The starting design is a 91-residue minibinder set against a pterin cluster protein from an unclassified Haloferax, or possibly one domain of that protein.

Target: MTTTVEVNLTGHVRSAAGTHQVEFTFAGETLRAFLDAFFEAYDVRDLVIAEREADATTRGWARVEQPPGTWRKNPEGEQTRPYARVLVNGVFNENLDGFDTLLEDGDRVALMKPFLYCV

Starting binder: SNLAYSEIRTLEELEIFLREKVEEFAKKNPQLLDILNSRVDLLIEQLKKPVLDYFAIDEITGIISSILVKNGGHRATEEIILAIDDYVQQQ

The two are predicted to dock like this:
Amino acid sequence: MTTTVEVNLTGHVRSAAGTHQVEFTFAGETLRAFLDAFFEAYDVRDLVIAEREADATTRGWARVEQPPGTWRKNPEGEQTRPYARVLVNGVFNENLDGFDTLLEDGDRVALMKPFLYCV
Amino acid sequence: SNLAYSEIRTLEELEIFLREKVEEFAKKNPQLLDILNSRVDLLIEQLKKPVLDYFAIDEITGIISSILVKNGGHRATEEIILAIDDYVQQQ
Repeated sequence: MTTTVEVNLTGHVRSAAGTHQVEFTFAGETLRAFLDAFFEAYDVRDLVIAEREADATTRGWARVEQPPGTWRKNPEGEQTRPYARVLVNGVFNENLDGFDTLLEDGDRVALMKPFLYCV
Repeated sequence: SNLAYSEIRTLEELEIFLREKVEEFAKKNPQLLDILNSRVDLLIEQLKKPVLDYFAIDEITGIISSILVKNGGHRATEEIILAIDDYVQQQ
């Protein structure tokens, strides 16, 4: 089973990938399966996934005393929730089923370096 | 304007893009035009600062997005978020 999505890329992710938009086909149906396949094709994982708070670009641009909303730090030495801001059809993945979100043919997925954390 | 989000280079171009997306959405939701434009005003003022306050930018963007999503504006939300993110990360 394959799924085809339209991928939109912004900022540093756009620059690293060399395009702002690409149609992408992958095996499976989850956001996780999409990301795994996309990162094999485009070397942008470290820009999209901030596995620690210190790796997010927002920490280098502005000082935030505490994250708003549903943000939480991963426990020291335990990376149990990767910090990523991925839009699926205009909705951030944390407001869906996270990386278990199901994708369909013709869906729109937007990848960005995680600095907007309130939506 | 016919600019794609990746073609925006100046704050003036971003403002035009954002207001056009708000106006298009507001054709079906005219009661929301004034509040959405007032939030765009605040965002533009933040983006004029010599040192950006990313928390304020994110908070204002979140308010715009929340209004749009709650009223069926998922496409407008997507386009606005992409444009703001792409512009801010180029600065």

The binder's fourth helix lies across the target's strands. Along it, Glu78 forms a salt bridge with target Arg108, Ile81 rests on target Leu87 and Phe92, Asp86 pairs with target Arg14, and Gln89 hydrogen-bonds to the target backbone. Near the binder's N-terminus, Tyr5 and Ser6 meet target His20, while Asp58 in its third helix reaches target Tyr117 and Cys118.

All the complexes here are computer models, and the binding outcomes are predictions drawn from them, with nothing measured. Each variant is built on the best design so far, the incumbent, and compared with it. Substitutions are always in the binder and come in pairs, so neither partner can be judged alone.

We begin with F55N/R75L, a large predicted regression from the incumbent. Binder Phe55 only grazes target Val64, and asparagine does no more at target Ala62. Leu75 gives up most of the contact with target Arg108, but also removes a like-charge pairing. These modest changes do not explain so large a loss.

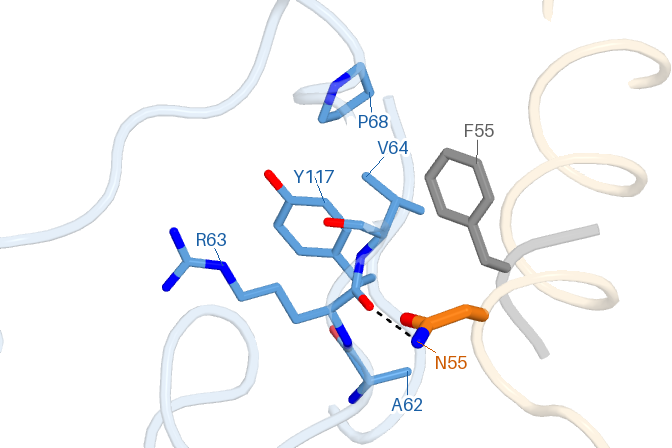
F55N near target Ala62, Val64 and Tyr117, with the old side chain gray, the new one orange and target residues blue. In every panel, a dashed line is a polar contact in that particular model; the text follows the consensus of the predictions, so the two can differ.

When D58Y/D86K is introduced, predicted binding declines sharply. No reliable pose emerges, so only the old contacts can guide us. Binder Asp58 hydrogen-bonds to the backbone of target Tyr117 and Cys118, and binder Asp86 to that of target Gly11 while pairing with Arg14. Tyrosine may be too bulky, and lysine would plausibly repel that arginine.

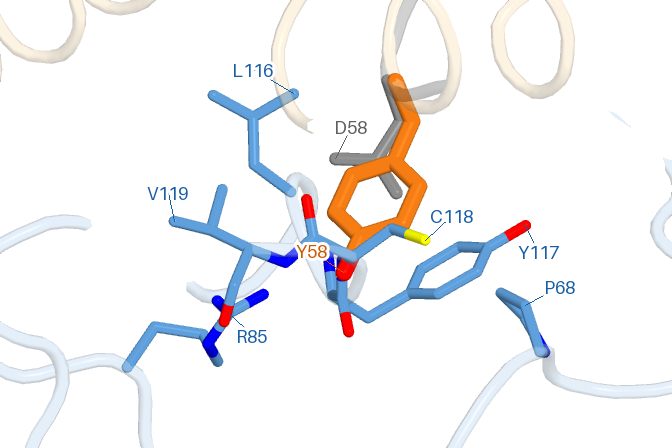
D58Y laid onto the earlier pose, near target Arg85, Tyr117 and Cys118.

Consider F55L/E78Q. The computed affinity is greatly lowered. Binder Leu55 merely brushes target Tyr117. Gln78 finds hydrogen bonds to target Asn8 and Gly90, but being neutral, it cannot keep the salt bridge to target Arg108. The new bonds may be a poor trade for that charge pair.

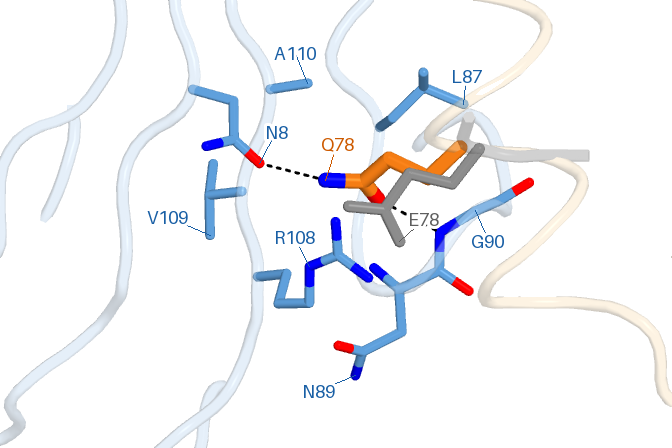
E78Q among target Asn8, Leu87, Gly90 and Arg108.

Should the binder carry E78D/Q89M, its affinity is expected to fall. The shorter Asp78 keeps the salt bridge but loses its packing on target Gly90 and Arg108. Met89 still lies against target Gly11 and Phe115, without the hydrogen bonds to the backbone of His12 and Lys113. Reach and polar anchoring may both matter.

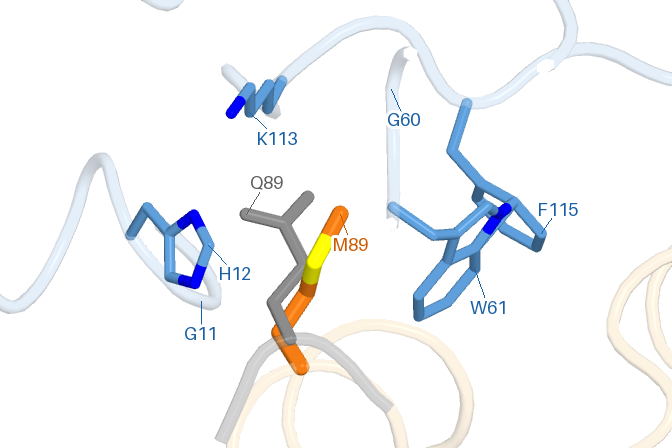
Q89M beside target Gly11, His12, Lys113 and Phe115.

For L82R/Q89R, the prediction is a severe regression. The model cannot place this variant with confidence. Binder Leu82 normally sits on target Asn8 and Thr10, and Gln89 tucks against target Gly11. Long, positive side chains probably fit badly here, on a surface already bordered by the target's Arg14 and Lys113.

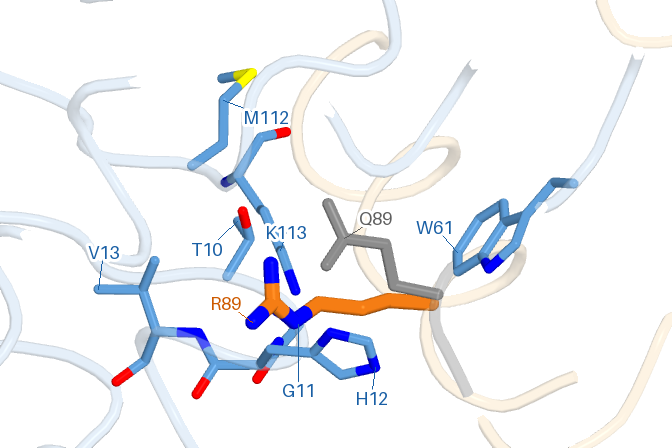
Q89R laid onto the earlier pose, near target Gly11, His12 and Lys113.

With S6N/G62R introduced, modeled binding improves. Asn6 stays against target Arg14 and His20, though without serine's hydrogen bond. Where glycine offered almost nothing, binder Arg62 now lies on target Phe92 and forms a salt bridge with Glu94, despite the nearby positive charge of target Arg85. The pose shifts, pairing binder Asp58 with that arginine and bringing binder Val69 onto target Val91. Fuller engagement of the third helix is a plausible explanation, and this variant becomes the incumbent.

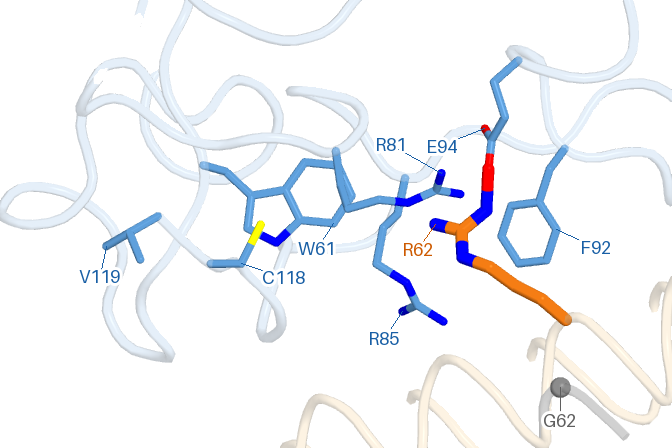
G62R with target Arg85, Phe92 and Glu94.

Now take N6D/Y54F, which lowers the predicted affinity. Binder Asp6 adds a hydrogen bond to target His20, while Phe54, lacking tyrosine's hydroxyl, moves from target Phe115 to Leu116 and Tyr117. The contacts give no clear reason for the decline.

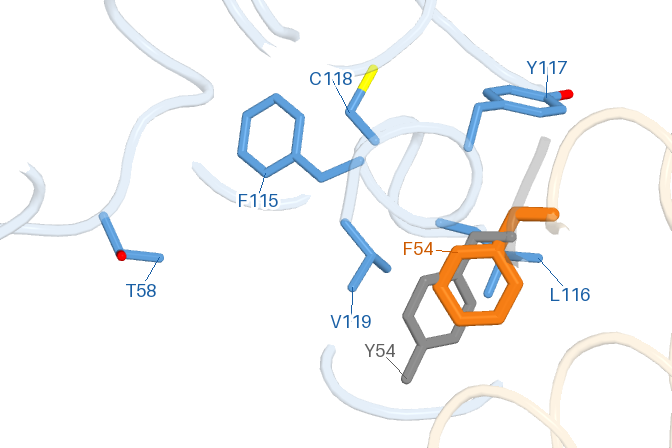
Y54F near target Phe115, Leu116 and Tyr117.

If the binder carries N6S/I81L, its affinity is expected to fall steeply. Ser6 bonds to target His20 but leaves Arg14. Leu81 keeps target Leu87 and Phe92 but loses Met112, and in the shifted pose binder Arg62 comes off Phe92. Leucine branches farther from the backbone than isoleucine, which may suit this hydrophobic patch less well.

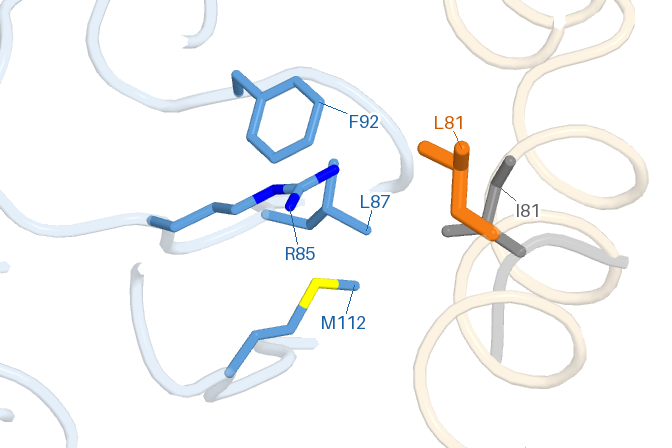
I81L against target Arg85, Leu87, Phe92 and Met112.

Next is Y5I/Q89M, a predicted regression. Binder Tyr5 covers target Asn8, Thr10 and His20 and makes hydrogen bonds there, whereas isoleucine holds no stable contact. Met89 spreads over more of the target, including Phe115 and Cys118, but apparently cannot make up for the missing ring.

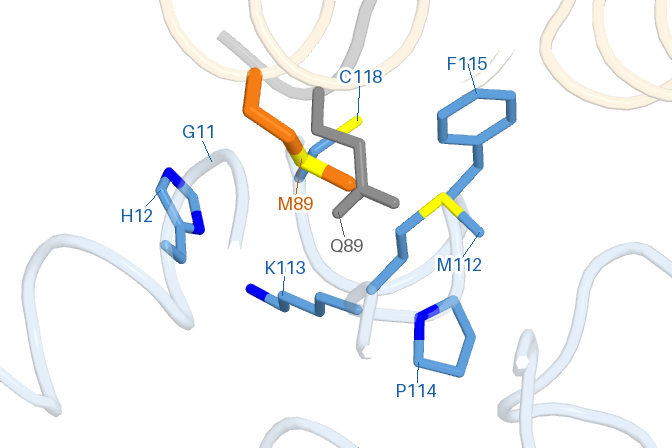
Q89M among target Gly11, His12, Lys113, Phe115 and Cys118.

When N6L/S65Q goes in, predicted binding declines heavily. There is no trustworthy pose to inspect. Binder Asn6 had rested on target Arg14 and His20, and Ser65 sat at the fringe of target Gly90 and Phe92. A longer glutamine might crowd that spot, but the cause remains uncertain.

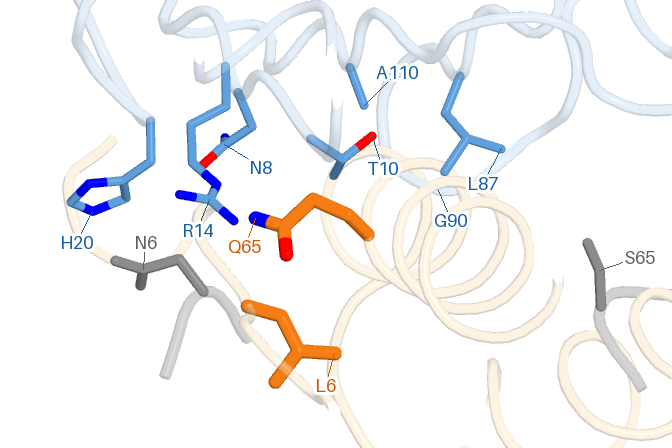
N6L/S65Q laid onto the earlier pose, near target Arg14, His20, Leu87 and Gly90.

Consider Y5L/N6E. The modeled affinity is far lower. Of tyrosine's partners on the target, Leu5 retains only Thr10. Glu6 hardly reaches target Arg14, despite their opposite charges. The binder's loop thus lets go of target His20, suggesting that an aliphatic side chain cannot replace the broad ring at position 5.

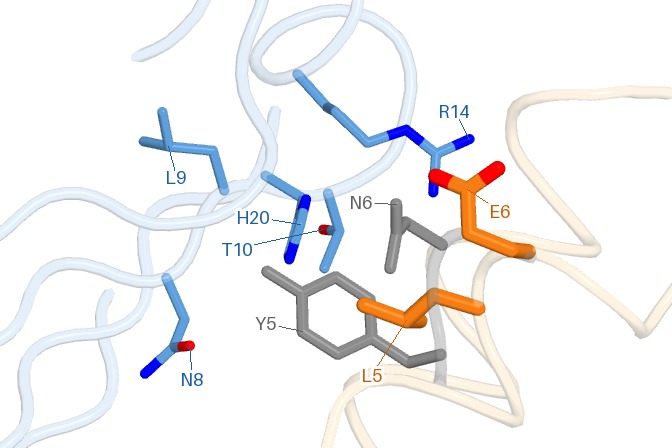
Y5L/N6E beside target Asn8, Thr10, Arg14 and His20.

Should the binder carry N6S/R62D, its predicted affinity drops. Ser6 keeps asparagine's packing partners. Asp62 forms salt bridges with target Lys73 and Arg85 but abandons Phe92 and Glu94, and binder Asp85 loses its own pairing with target Arg85. The new acid may be competing for a charge that the binder already uses.

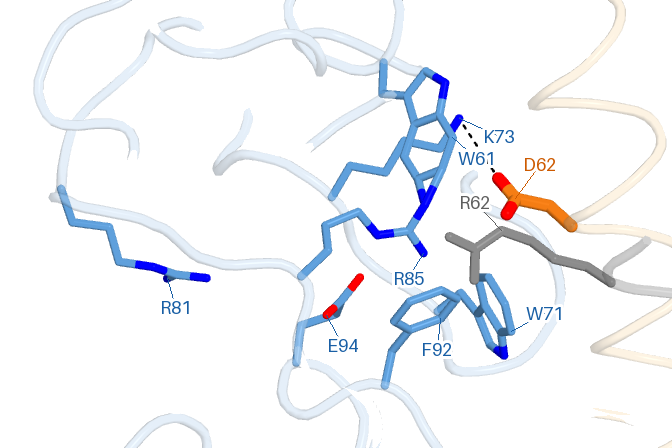
R62D among target Lys73, Arg85, Phe92 and Glu94.

For Y5W/I81V, the prediction is an improvement. Binder Trp5 covers target Asn8, Thr10 and His20 without tyrosine's hydrogen bonds, so the aromatic surface seems to matter more than those bonds. Val81, branched near the backbone like isoleucine, keeps target Leu87, Phe92 and Met112, and binder Leu82 now reaches Met112 too. Both substitutions pass into the new incumbent.

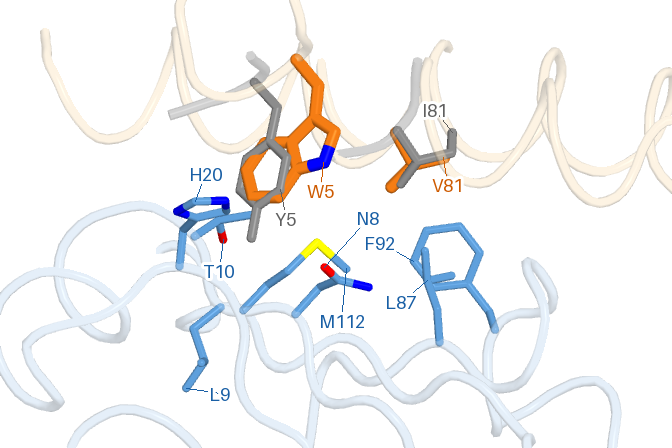
Y5W/I81V with target Asn8, Thr10, His20, Leu87, Phe92 and Met112.

When W5Q/Y54I is introduced, computed binding declines sharply. Binder Gln5 only skims target Thr10, and binder Asn6 loses target His20. Ile54 keeps target Phe115 and adds Trp61 as the pose shifts. Once more, losing the ring at position 5 is a likely contributor.

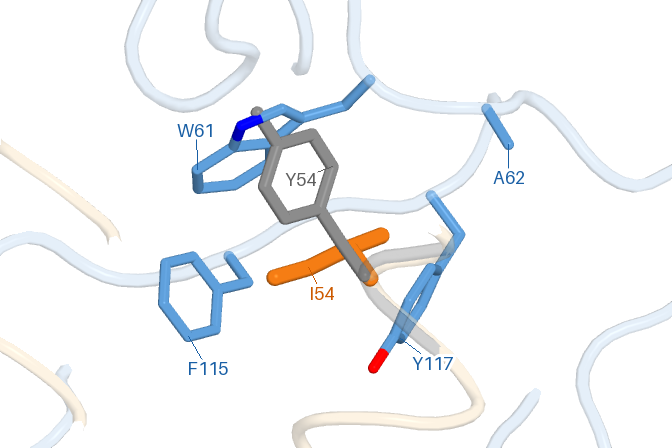
Y54I near target Trp61, Phe115 and Tyr117, with the old binder laid onto the new pose.

Take S65T/Q89S. The predicted affinity is lowered. In this incumbent, binder Ser65 rests on target Phe92, a contact threonine fails to hold. The short Ser89 loses target Phe115 and the hydrogen bond to the Lys113 backbone. The pose also moves, taking binder Arg62 away from target Phe92 and Glu94, which may add to the cost.

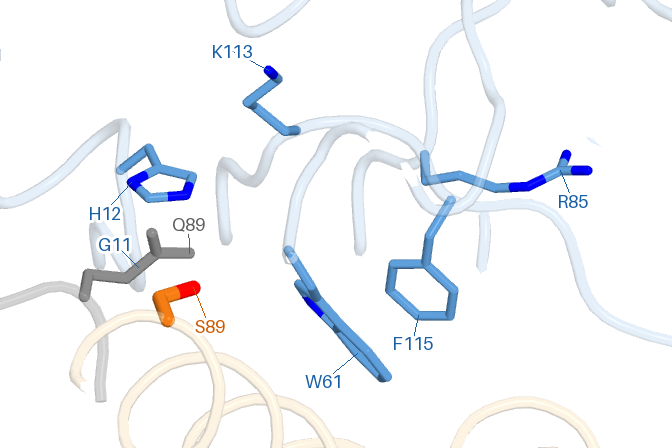
Q89S near target Gly11, His12, Lys113 and Phe115.

If the binder carries F55W/R62W, its affinity is expected to fall. Binder Phe55 by now contacts target Thr57, Thr58, Arg59 and Tyr117, and tryptophan trades these for Ala62. Trp62 keeps target Phe92 and reaches Gly69 through Trp71, but cannot form the salt bridge with Glu94. Extra bulk seems an inadequate replacement.

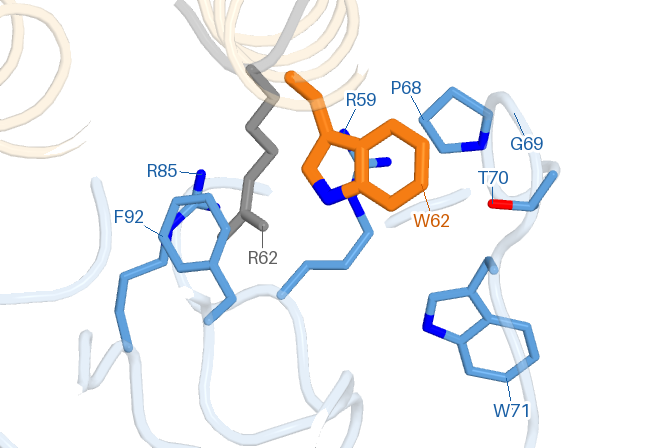
R62W beside target Gly69, Thr70, Trp71 and Phe92.

Then comes N6Y/T77S, a predicted improvement. Binder Tyr6 keeps the contact with target His20 and adds a hydrogen bond from its own backbone to target Arg14. Where threonine only grazed target Gly90, the smaller Ser77 bonds to its backbone. Either new bond could contribute, and this variant becomes the incumbent.

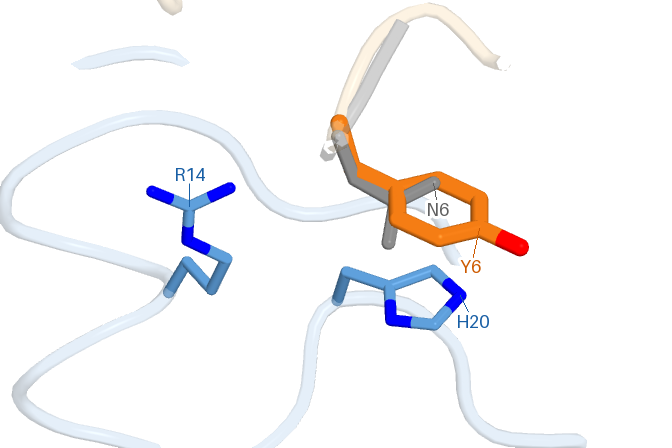
N6Y with target Arg14 and His20.

When E59Q/R75I is introduced, predicted binding holds about steady. Binder position 59 goes from no lasting contact to a faint one with target Val64. Ile75 withdraws from target Arg108, perhaps shedding repulsion and packing in similar measure. Both positions look peripheral, and the incumbent stays.

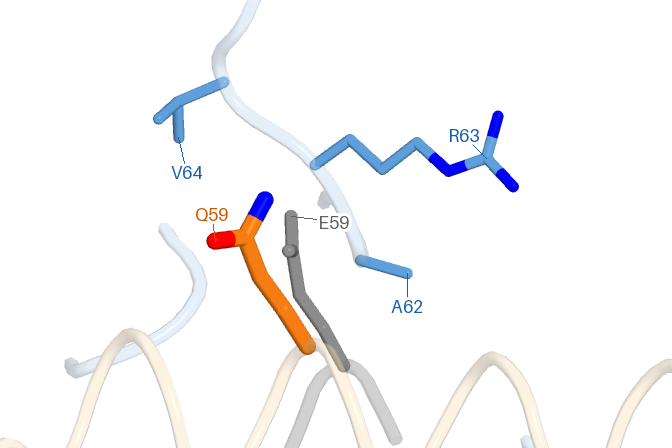
E59Q near target Ala62, Arg63 and Val64.

The best design overall therefore carries Y5W/S6Y/G62R/T77S/I81V. It is predicted to bind far better than the start, and its interface is modeled with confidence.

Final binder: SNLAWYEIRTLEELEIFLREKVEEFAKKNPQLLDILNSRVDLLIEQLKKPVLDYFAIDEITRIISSILVKNGGHRASEEIVLAIDDYVQQQ

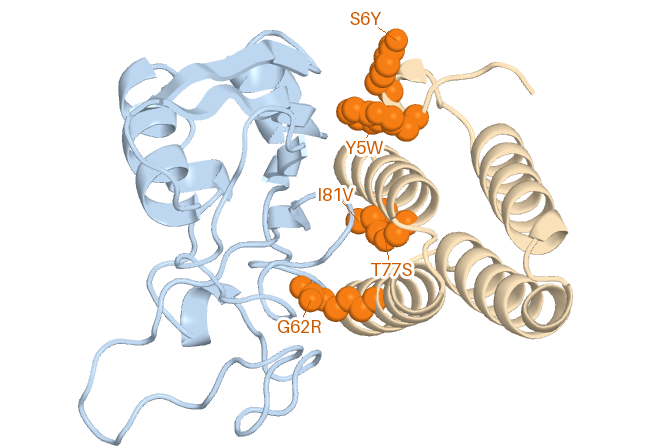
The final complex, with the target pale blue, the binder pale orange and the side chains that differ from the start as orange spheres.

So what does this target want? Allowing for the paired substitutions, the predictions favor an aromatic ring at binder position 5, over target Asn8, Thr10 and His20, with tyrosine beside it at 6. They favor arginine at 62, spanning target Phe92 and Glu94, and small serines at 65 and 77. Along the fourth helix, they favor valine or isoleucine at 81 on the hydrophobic patch, leucine at 82, and glutamine at 89 to bond with the target backbone. Acids at binder positions 58, 78, 85 and 86 meet the target's arginines, with full-length glutamate preferred at 78.

The predictions argue against removing the ring at 5, neutralizing 78, replacing Tyr54 or Phe55, or putting positive charges at 82, 86 and 89. They also counsel against counting a new hydrogen bond or salt bridge as a gain before checking which contacts it displaces.